User: How does this antibody Fv sit on its target, a nucleotidyltransferase domain-containing protein from Geomonas?

Target: MKTARLSIVLDPEEKELAEQLAAEYSHRTGTEMTLSSFVRHLIRQAALNATGESELNRQRLVLPPIRQKRRPRPRPSEQLAIYREEIKAIALAHHVTNVRIFGSTARGEDTSKSDLDLLVSPIKGETGLMELVKIAARVKKLIKVPVDVVLDTEIPEEHRGRIDKEAIAI

Starting design: VH: QVQLVQSGAEVKKPGASVKVSCKAFGYTFTKYFIHWVRQAPGQGLEWVGWIYPKNGDTKYAQKFQGRVTMTRDTSISTAYMELSRLRSDDTAVYYCARSLGPEYNRALAVWGQGTMVTVSS VL: DIQMTQSPSSVSASVGDRVTIACRASQDIDYYLNWYQQRPGKAPQLLIYAADNLESGVPSRFSGSGSGTDFTLTINSLQPEDFATYYCQQDYSSRYTFGGGTKLEIK

Predicted starting complex, target first:
Amino acid sequence: MKTARLSIVLDPEEKELAEQLAAEYSHRTGTEMTLSSFVRHLIRQAALNATGESELNRQRLVLPPIRQKRRPRPRPSEQLAIYREEIKAIALAHHVTNVRIFGSTARGEDTSKSDLDLLVSPIKGETGLMELVKIAARVKKLIKVPVDVVLDTEIPEEHRGRIDKEAIAI
Amino acid sequence: QVQLVQSGAEVKKPGASVKVSCKAFGYTFTKYFIHWVRQAPGQGLEWVGWIYPKNGDTKYAQKFQGRVTMTRDTSISTAYMELSRLRSDDTAVYYCARSLGPEYNRALAVWGQGTMVTVSS
Amino acid sequence: DIQMTQSPSSVSASVGDRVTIACRASQDIDYYLNWYQQRPGKAPQLLIYAADNLESGVPSRFSGSGSGTDFTLTINSLQPEDFATYYCQQDYSSRYTFGGGTKLEIK
Repeated sequence: MKTARLSIVLDPEEKELAEQLAAEYSHRTGTEMTLSSFVRHLIRQAALNATGESELNRQRLVLPPIRQKRRPRPRPSEQLAIYREEIKAIALAHHVTNVRIFGSTARGEDTSKSDLDLLVSPIKGETGLMELVKIAARVKKLIKVPVDVVLDTEIPEEHRGRIDKEAIAI
Repeated sequence: QVQLVQSGAEVKKPGASVKVSCKAFGYTFTKYFIHWVRQAPGQGLEWVGWIYPKNGDTKYAQKFQGRVTMTRDTSISTAYMELSRLRSDDTAVYYCARSLGPEYNRALAVWGQGTMVTVSS
Repeated sequence: DIQMTQSPSSVSASVGDRVTIACRASQDIDYYLNWYQQRPGKAPQLLIYAADNLESGVPSRFSGSGSGTDFTLTINSLQPEDFATYYCQQDYSSRYTFGGGTKLEIK
């Protein structure tokens, strides 16, 4: 598809509104859109919402890809602050108790590359290996950060002292 | 109009505590992280910590752990920072600042005017 | 903690000049670097986030670049209002740290 240029004239209030909406959309989606990219996005949305195709929609507007900005990868600590209650609810629904964090998040040292480390207690006769896998998968889907789930009864001995000292209830 | 308005200047003696307030206007207070940053006279900026007002979760710089407490009152859209066992080197302007966007704890996009805290004997 | 080193600590320049300010992180912070402007007696203001994104309302004469450990703030065609102190800050780690600042003065 070849590019074509479109120019529009906006009154000052319309231009200010369009810029505000583009900034809000960019922030909400984690992408950065120029004003022109945002206008292209609105045109595509309008076309998708219209009933059936029209001859106008078949005219080729050369639509460059939406410029994707590098999105900050979330840190576990910020996701924990946002989703604390949901994380607890997911874990408790899978037959564990005593939901804690450990590792870099508990120490306040997490980065944009850190995992969320959860420490839980088993419920005798109810907590199987599959429950931990389900907790990790569901929490990861929620917070978009890798999650590791460890039973307090299965901590390697060389790490027990450190983990017991740093673990924090959520 | 999005803005943060802080309490007035404080003069304290060593060993006392100070509590600075930061009232938020023009946005949904509970959805944005509030940070505290201080600046000693003639010096650079130093991060103190943050609070997430929805649930009161906090994170403090290691240097202030045990001496700082951050709280909020969501009914009046106000965040607080309390610093205890004050020393002369705690003399600084204390700023509150809001994160760039809702549920997004990165850049500090909106700043209060600052609160001068002077600790002298 | 991640140390942020700014250079130079101060620079003298004239209206219309191009100025470049450097910031170096003690470890790889990818692009998680912000720039702030602080005018005398005022609170800081966000200029640039995530290394190269201009905050809304910031003039286009400001630009940021870099990734990893080395970052640059560039100001093209200085204006009188640009004489201020500039700070870099990393948000890669949950323990935020600022650079020591670069004071930009009128020559």

Reply: The heavy chain (HC) packs F33, W50 and Y52 against the target helix around A81, while the light chain (LC) hydrogen-bonds to target loops around R73 and D110. All structures and binding effects here are predicted, not measured. Numbering is sequential along each chain, and the parent is the best design so far.

User: What happens with HC P102->Q and LC Y92->T?

Reply: HC P102 has no stable contact; LC Y92 rests against target T111, S112 and K113, with backbone hydrogen bonds to S112. This candidate ranks far worse than the parent. No reliable pose emerges; lost aromatic packing may contribute, but neither mutation is isolated.

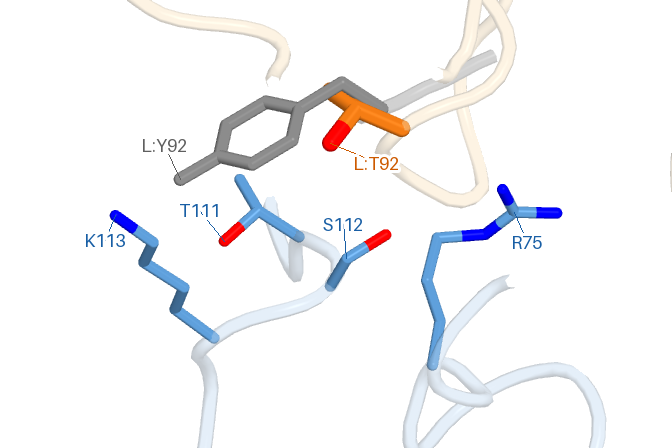
LC Y92->T overlaid on the parent's pose near target T111, S112 and K113, with the old side chain gray, the new orange and the target blue. Here and below, any dashes link polar atoms that lie close in one sampled model; the text goes by what most predictions agree on, which may be fewer bonds.

User: And HC G101->Y?

Reply: The glycine makes no lasting contact. Replacing it is predicted to be harmful. Tyrosine hydrogen-bonds to target E24 and, along with HC Y104, packs against target R71. These gains don't explain the result; perhaps the loop needs glycine's flexibility.

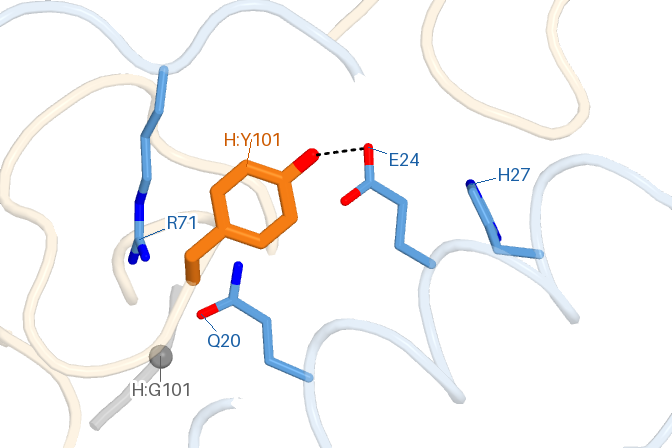
HC G101->Y with target E24 and R71.

User: What about LC N53->Q?

Reply: LC N53, in CDR2, has no steady partner. The mutation is predicted to be harmless, ranking about level. Glutamine finds no partner either, which probably explains it. The parent stays.

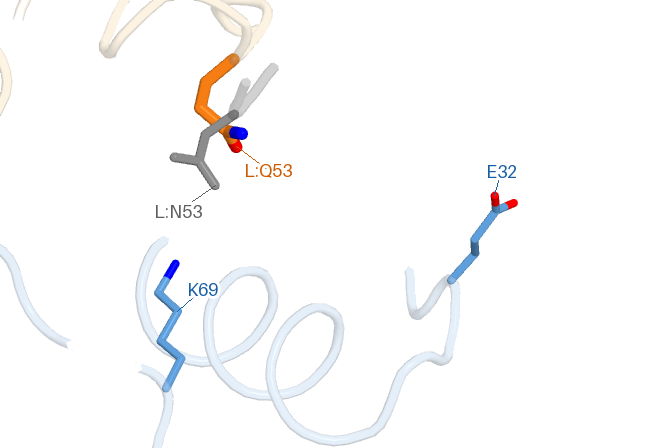
LC N53->Q with target E32 and K69.

User: LC Y92->S with LC S94->H?

Reply: Both sit in CDR3, where Y92 covers target T111 through K113 and S94 hydrogen-bonds to target G108 and D110. The candidate scores far below the parent. It cannot be placed confidently, possibly because two loop anchors change together.

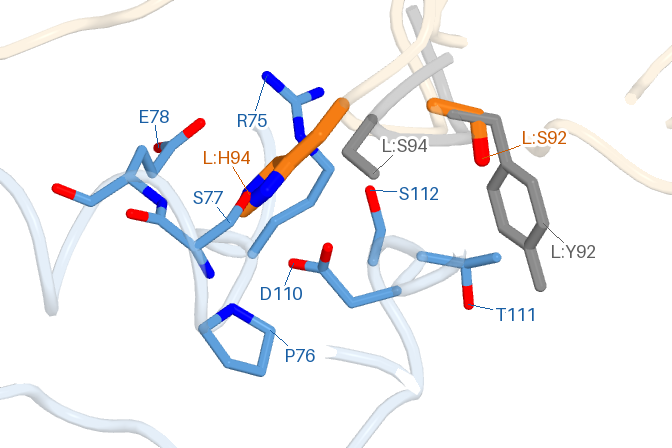
LC Y92->S and S94->H on the parent's pose, near target D110, T111 and S112.

User: HC N105->W with LC S94->Y?

Reply: HC N105 touches target E78 and bonds through its backbone to R75; LC S94 holds target G108 and D110. The modelled interaction gets much weaker. No dependable pose results, though crowding by the large rings is plausible.

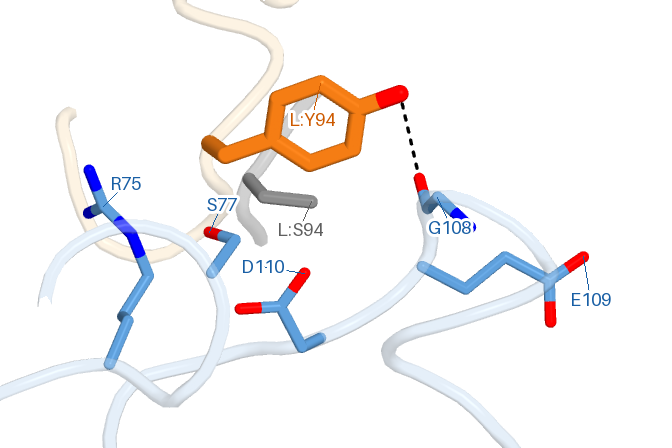
LC S94->Y with target G108, E109 and D110.

User: How do LC D30->R and S93->V fare?

Reply: LC D30 has no regular contact, and S93 only grazes target R75, D110 and T111. The pair is far inferior by the score. Its placement is uncertain, and such sparse original contacts don't explain the drop.

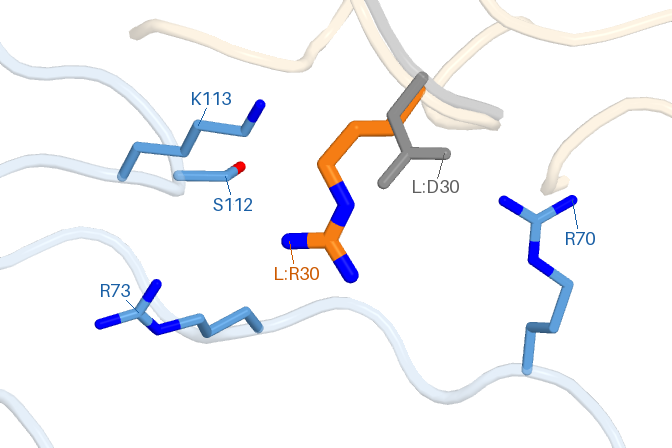
LC D30->R on the parent's pose, near target R70, R73 and K113.

User: HC R106->K with LC N53->Q and R95->M?

Reply: HC R106 hydrogen-bonds to target S112 and the R73 backbone. LC N53 is free, while LC R95 bonds to the backbone of target R107 and G108. This candidate ranks worse. Lysine keeps those partners and adds a salt bridge to target E78, but HC F33 loses its E78 packing and methionine merely brushes target G108. The responsible mutation is unclear.

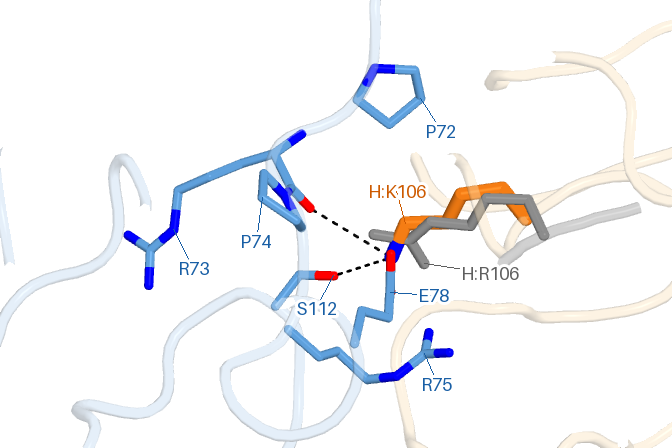
HC R106->K with target R73, E78 and S112.

User: HC N55->W with LC N53->Y and S94->R?

Reply: HC N55 bonds to the target A81 backbone, LC N53 lacks a partner, and LC S94 holds target G108 and D110. The combination is predicted to be very harmful. There is no trustworthy pose; arginine may fit poorly in serine's place, though all three mutations add bulk.

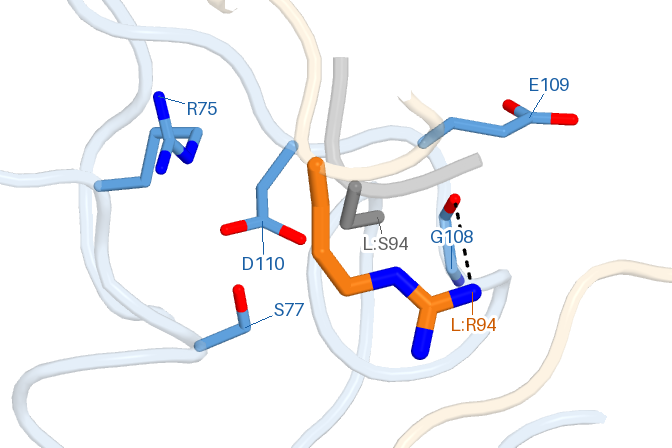
LC S94->R with target R75, G108 and D110.

User: What does LC S94->H do alone?

Reply: Serine bonds to target G108 and D110, including backbone pairing with D110. The candidate scores below the parent. Histidine keeps a G108 bond and packs against target G108 and E109, but loses the D110 bonds, while LC R95 releases target R107. Those losses probably matter, and the larger drop with LC Y92->S included suggests that mutation does its own damage.

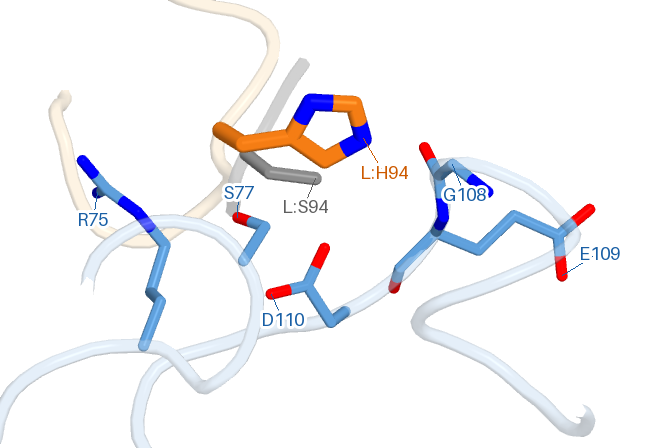
LC S94->H with target G108, E109 and D110.

User: And LC S94->N?

Reply: The same bonds to target G108 and D110 are at stake. The modelled interaction gets far weaker, leaving no convincing pose. Asparagine is smaller than histidine, so precise hydrogen-bond geometry seems to matter beyond size.

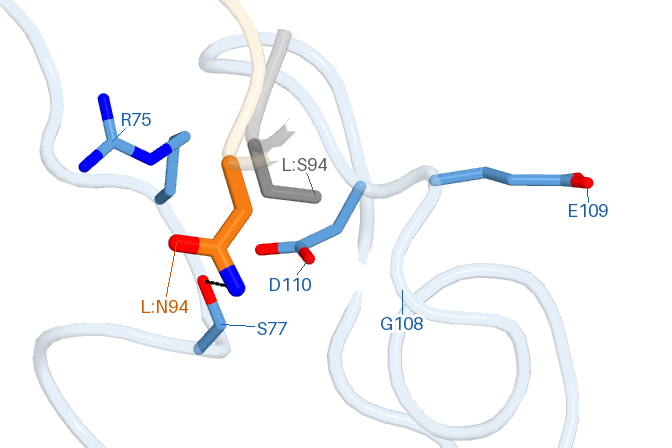
LC S94->N with target G108 and D110.

User: HC F33->K and K59->Y with LC S93->Q?

Reply: HC F33 lies against target E78, A81 and I82, HC K59 meets target G108, and LC S93 skims the target loops. The candidate ranks much worse. Its pose is unresolved; putting a charge where a ring covers the helix is one possible cause.

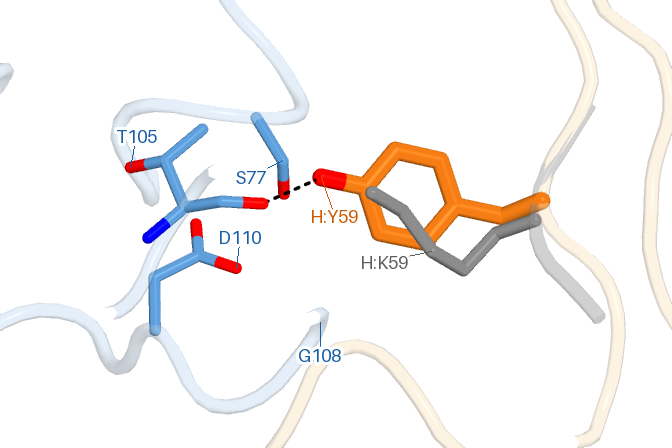
HC K59->Y with target S77 and G108.

User: HC W50->N, D57->G and K59->F?

Reply: In this CDR2 group, W50 and D57 touch target A81, D57 forms a salt bridge with target R84, and K59 meets target G108. The set is far inferior by the score. Without a reliable pose, lost helix packing and charge pairing remain only suspects.

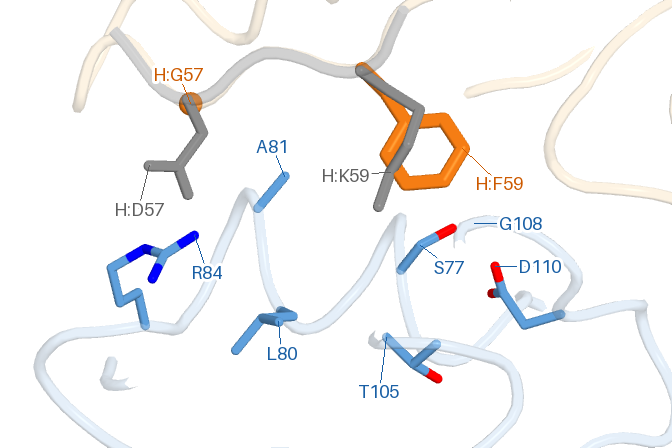
HC K59->F and D57->G with target A81, R84 and G108.

User: LC Y92->F with R95->N?

Reply: The tyrosine covers target T111 through K113, and the arginine bonds to target R107 and G108. This candidate scores above the parent and replaces it. Phenylalanine preserves the packing and S112 bonds, suggesting the hydroxyl is dispensable; asparagine only grazes target G108. Less positive charge may suit this arginine-rich site, but neither mutation earns separate credit.

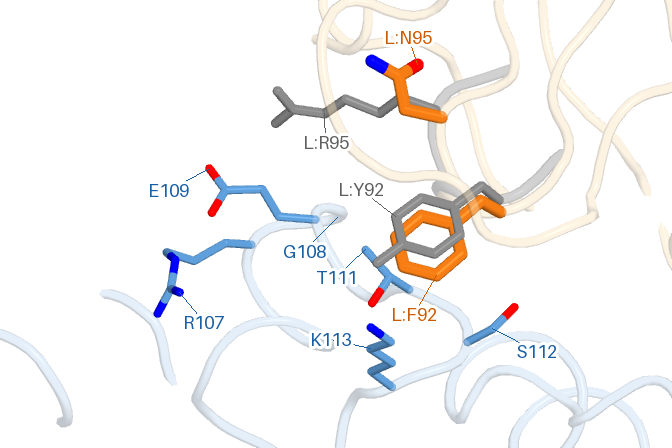
LC Y92->F and R95->N with target G108, T111, S112 and K113.

User: What about LC N53->D?

Reply: In the new parent, LC N53 lightly touches target K69. The mutation is predicted to be helpful and carries forward. Aspartate forms a salt bridge with target R67. Charge is the likely reason, since neutral glutamine makes little difference.

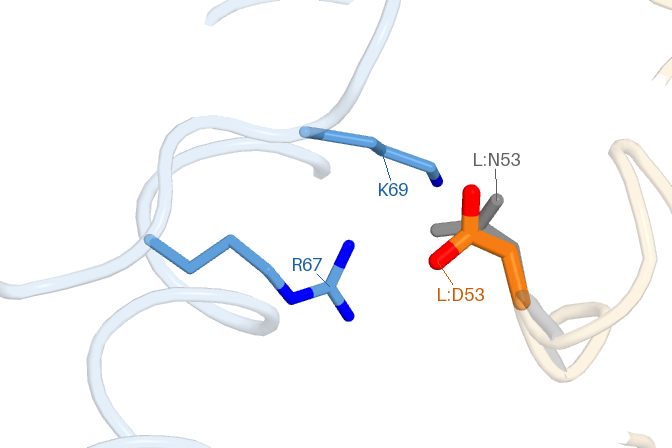
LC N53->D with target R67 and K69, the parent overlaid on the new pose.

User: HC N55->S and N105->D with LC D91->Y?

Reply: HC N55 bonds to target A81, HC N105 to target R75 and E78, and the LC D91 backbone to target R75. The candidate is superior by the score, so all three are kept. Serine retains its bond, and tyrosine adds packing against target R75, while aspartate has no stable contact. Elsewhere, LC Y96 gains a bond to target E78 and HC Y104 packs against target P74, though HC R106 loses its hydrogen bonds and HC E103 leaves target I82. An aromatic ring beside arginine may help, but the effects are inseparable.

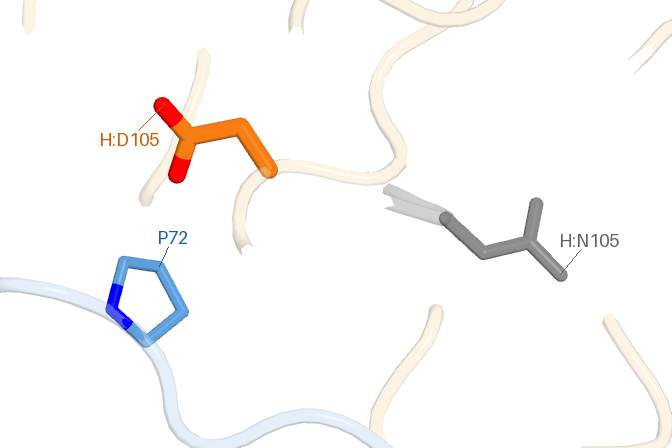
HC N105->D with target P72, the parent overlaid on the new pose.

User: HC E103->K with LC Y31->H and F92->M?

Reply: HC E103 now hydrogen-bonds to target Y83, LC Y31 leans on target R70, and LC F92 covers target T111 through K113. The candidate ranks worse, so the parent stays. Lysine and histidine make only glancing contacts, and methionine loses target T111. Together these losses probably outweigh a new salt bridge from LC D28 to target K113.

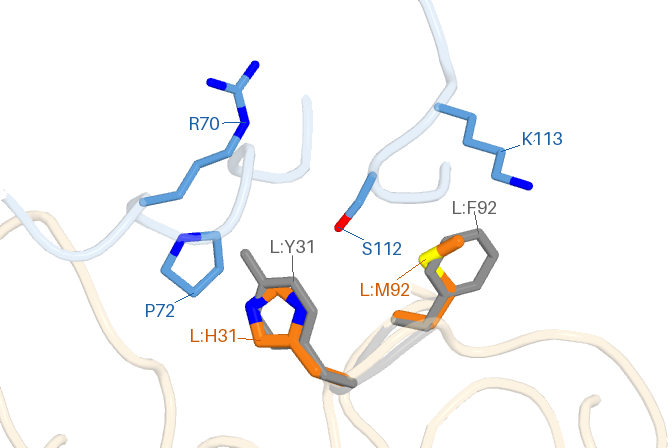
LC F92->M and Y31->H with target R70, P72, S112 and K113, the parent overlaid on the new pose.

User: Which design comes out best, and what does this target want?

Reply: The best carries HC N55->S and N105->D with LC N53->D, D91->Y, Y92->F and R95->N. It ranks far better than the start, with a confidently predicted interface.

Final design: VH: QVQLVQSGAEVKKPGASVKVSCKAFGYTFTKYFIHWVRQAPGQGLEWVGWIYPKSGDTKYAQKFQGRVTMTRDTSISTAYMELSRLRSDDTAVYYCARSLGPEYDRALAVWGQGTMVTVSS VL: DIQMTQSPSSVSASVGDRVTIACRASQDIDYYLNWYQQRPGKAPQLLIYAADDLESGVPSRFSGSGSGTDFTLTINSLQPEDFATYYCQQYFSSNYTFGGGTKLEIK

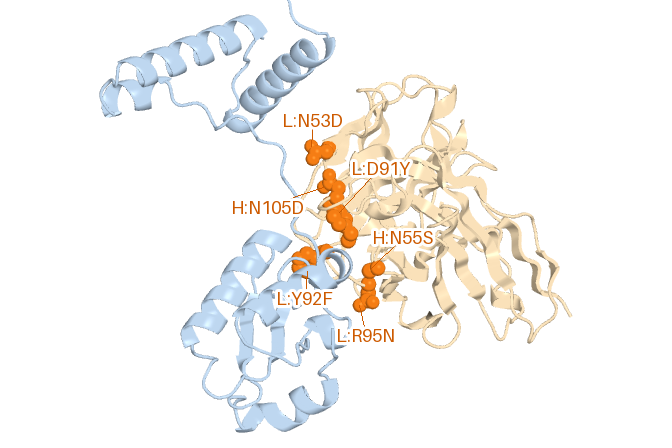
The final complex, with the target pale blue, the binder pale orange and mutated side chains as orange spheres.

At the target helix, the predictions favor keeping aromatic HC F33, W50 and Y52 around target A81, with acidic HC D57 facing target R84. At the loops, they favor small, hydrogen-bonding LC S94 beside target D110, and rings at LC 91 and 92 against target R75 and T111 through K113, respectively. They also favor acidity in LC CDR2 near target R67, although LC D52 supplies that salt bridge in the final model instead of D53.

They argue against replacing LC S94 with larger residues or HC G101 with tyrosine. Removing the interface's aromatic rings also looks unfavorable, though that evidence comes only from combined mutations.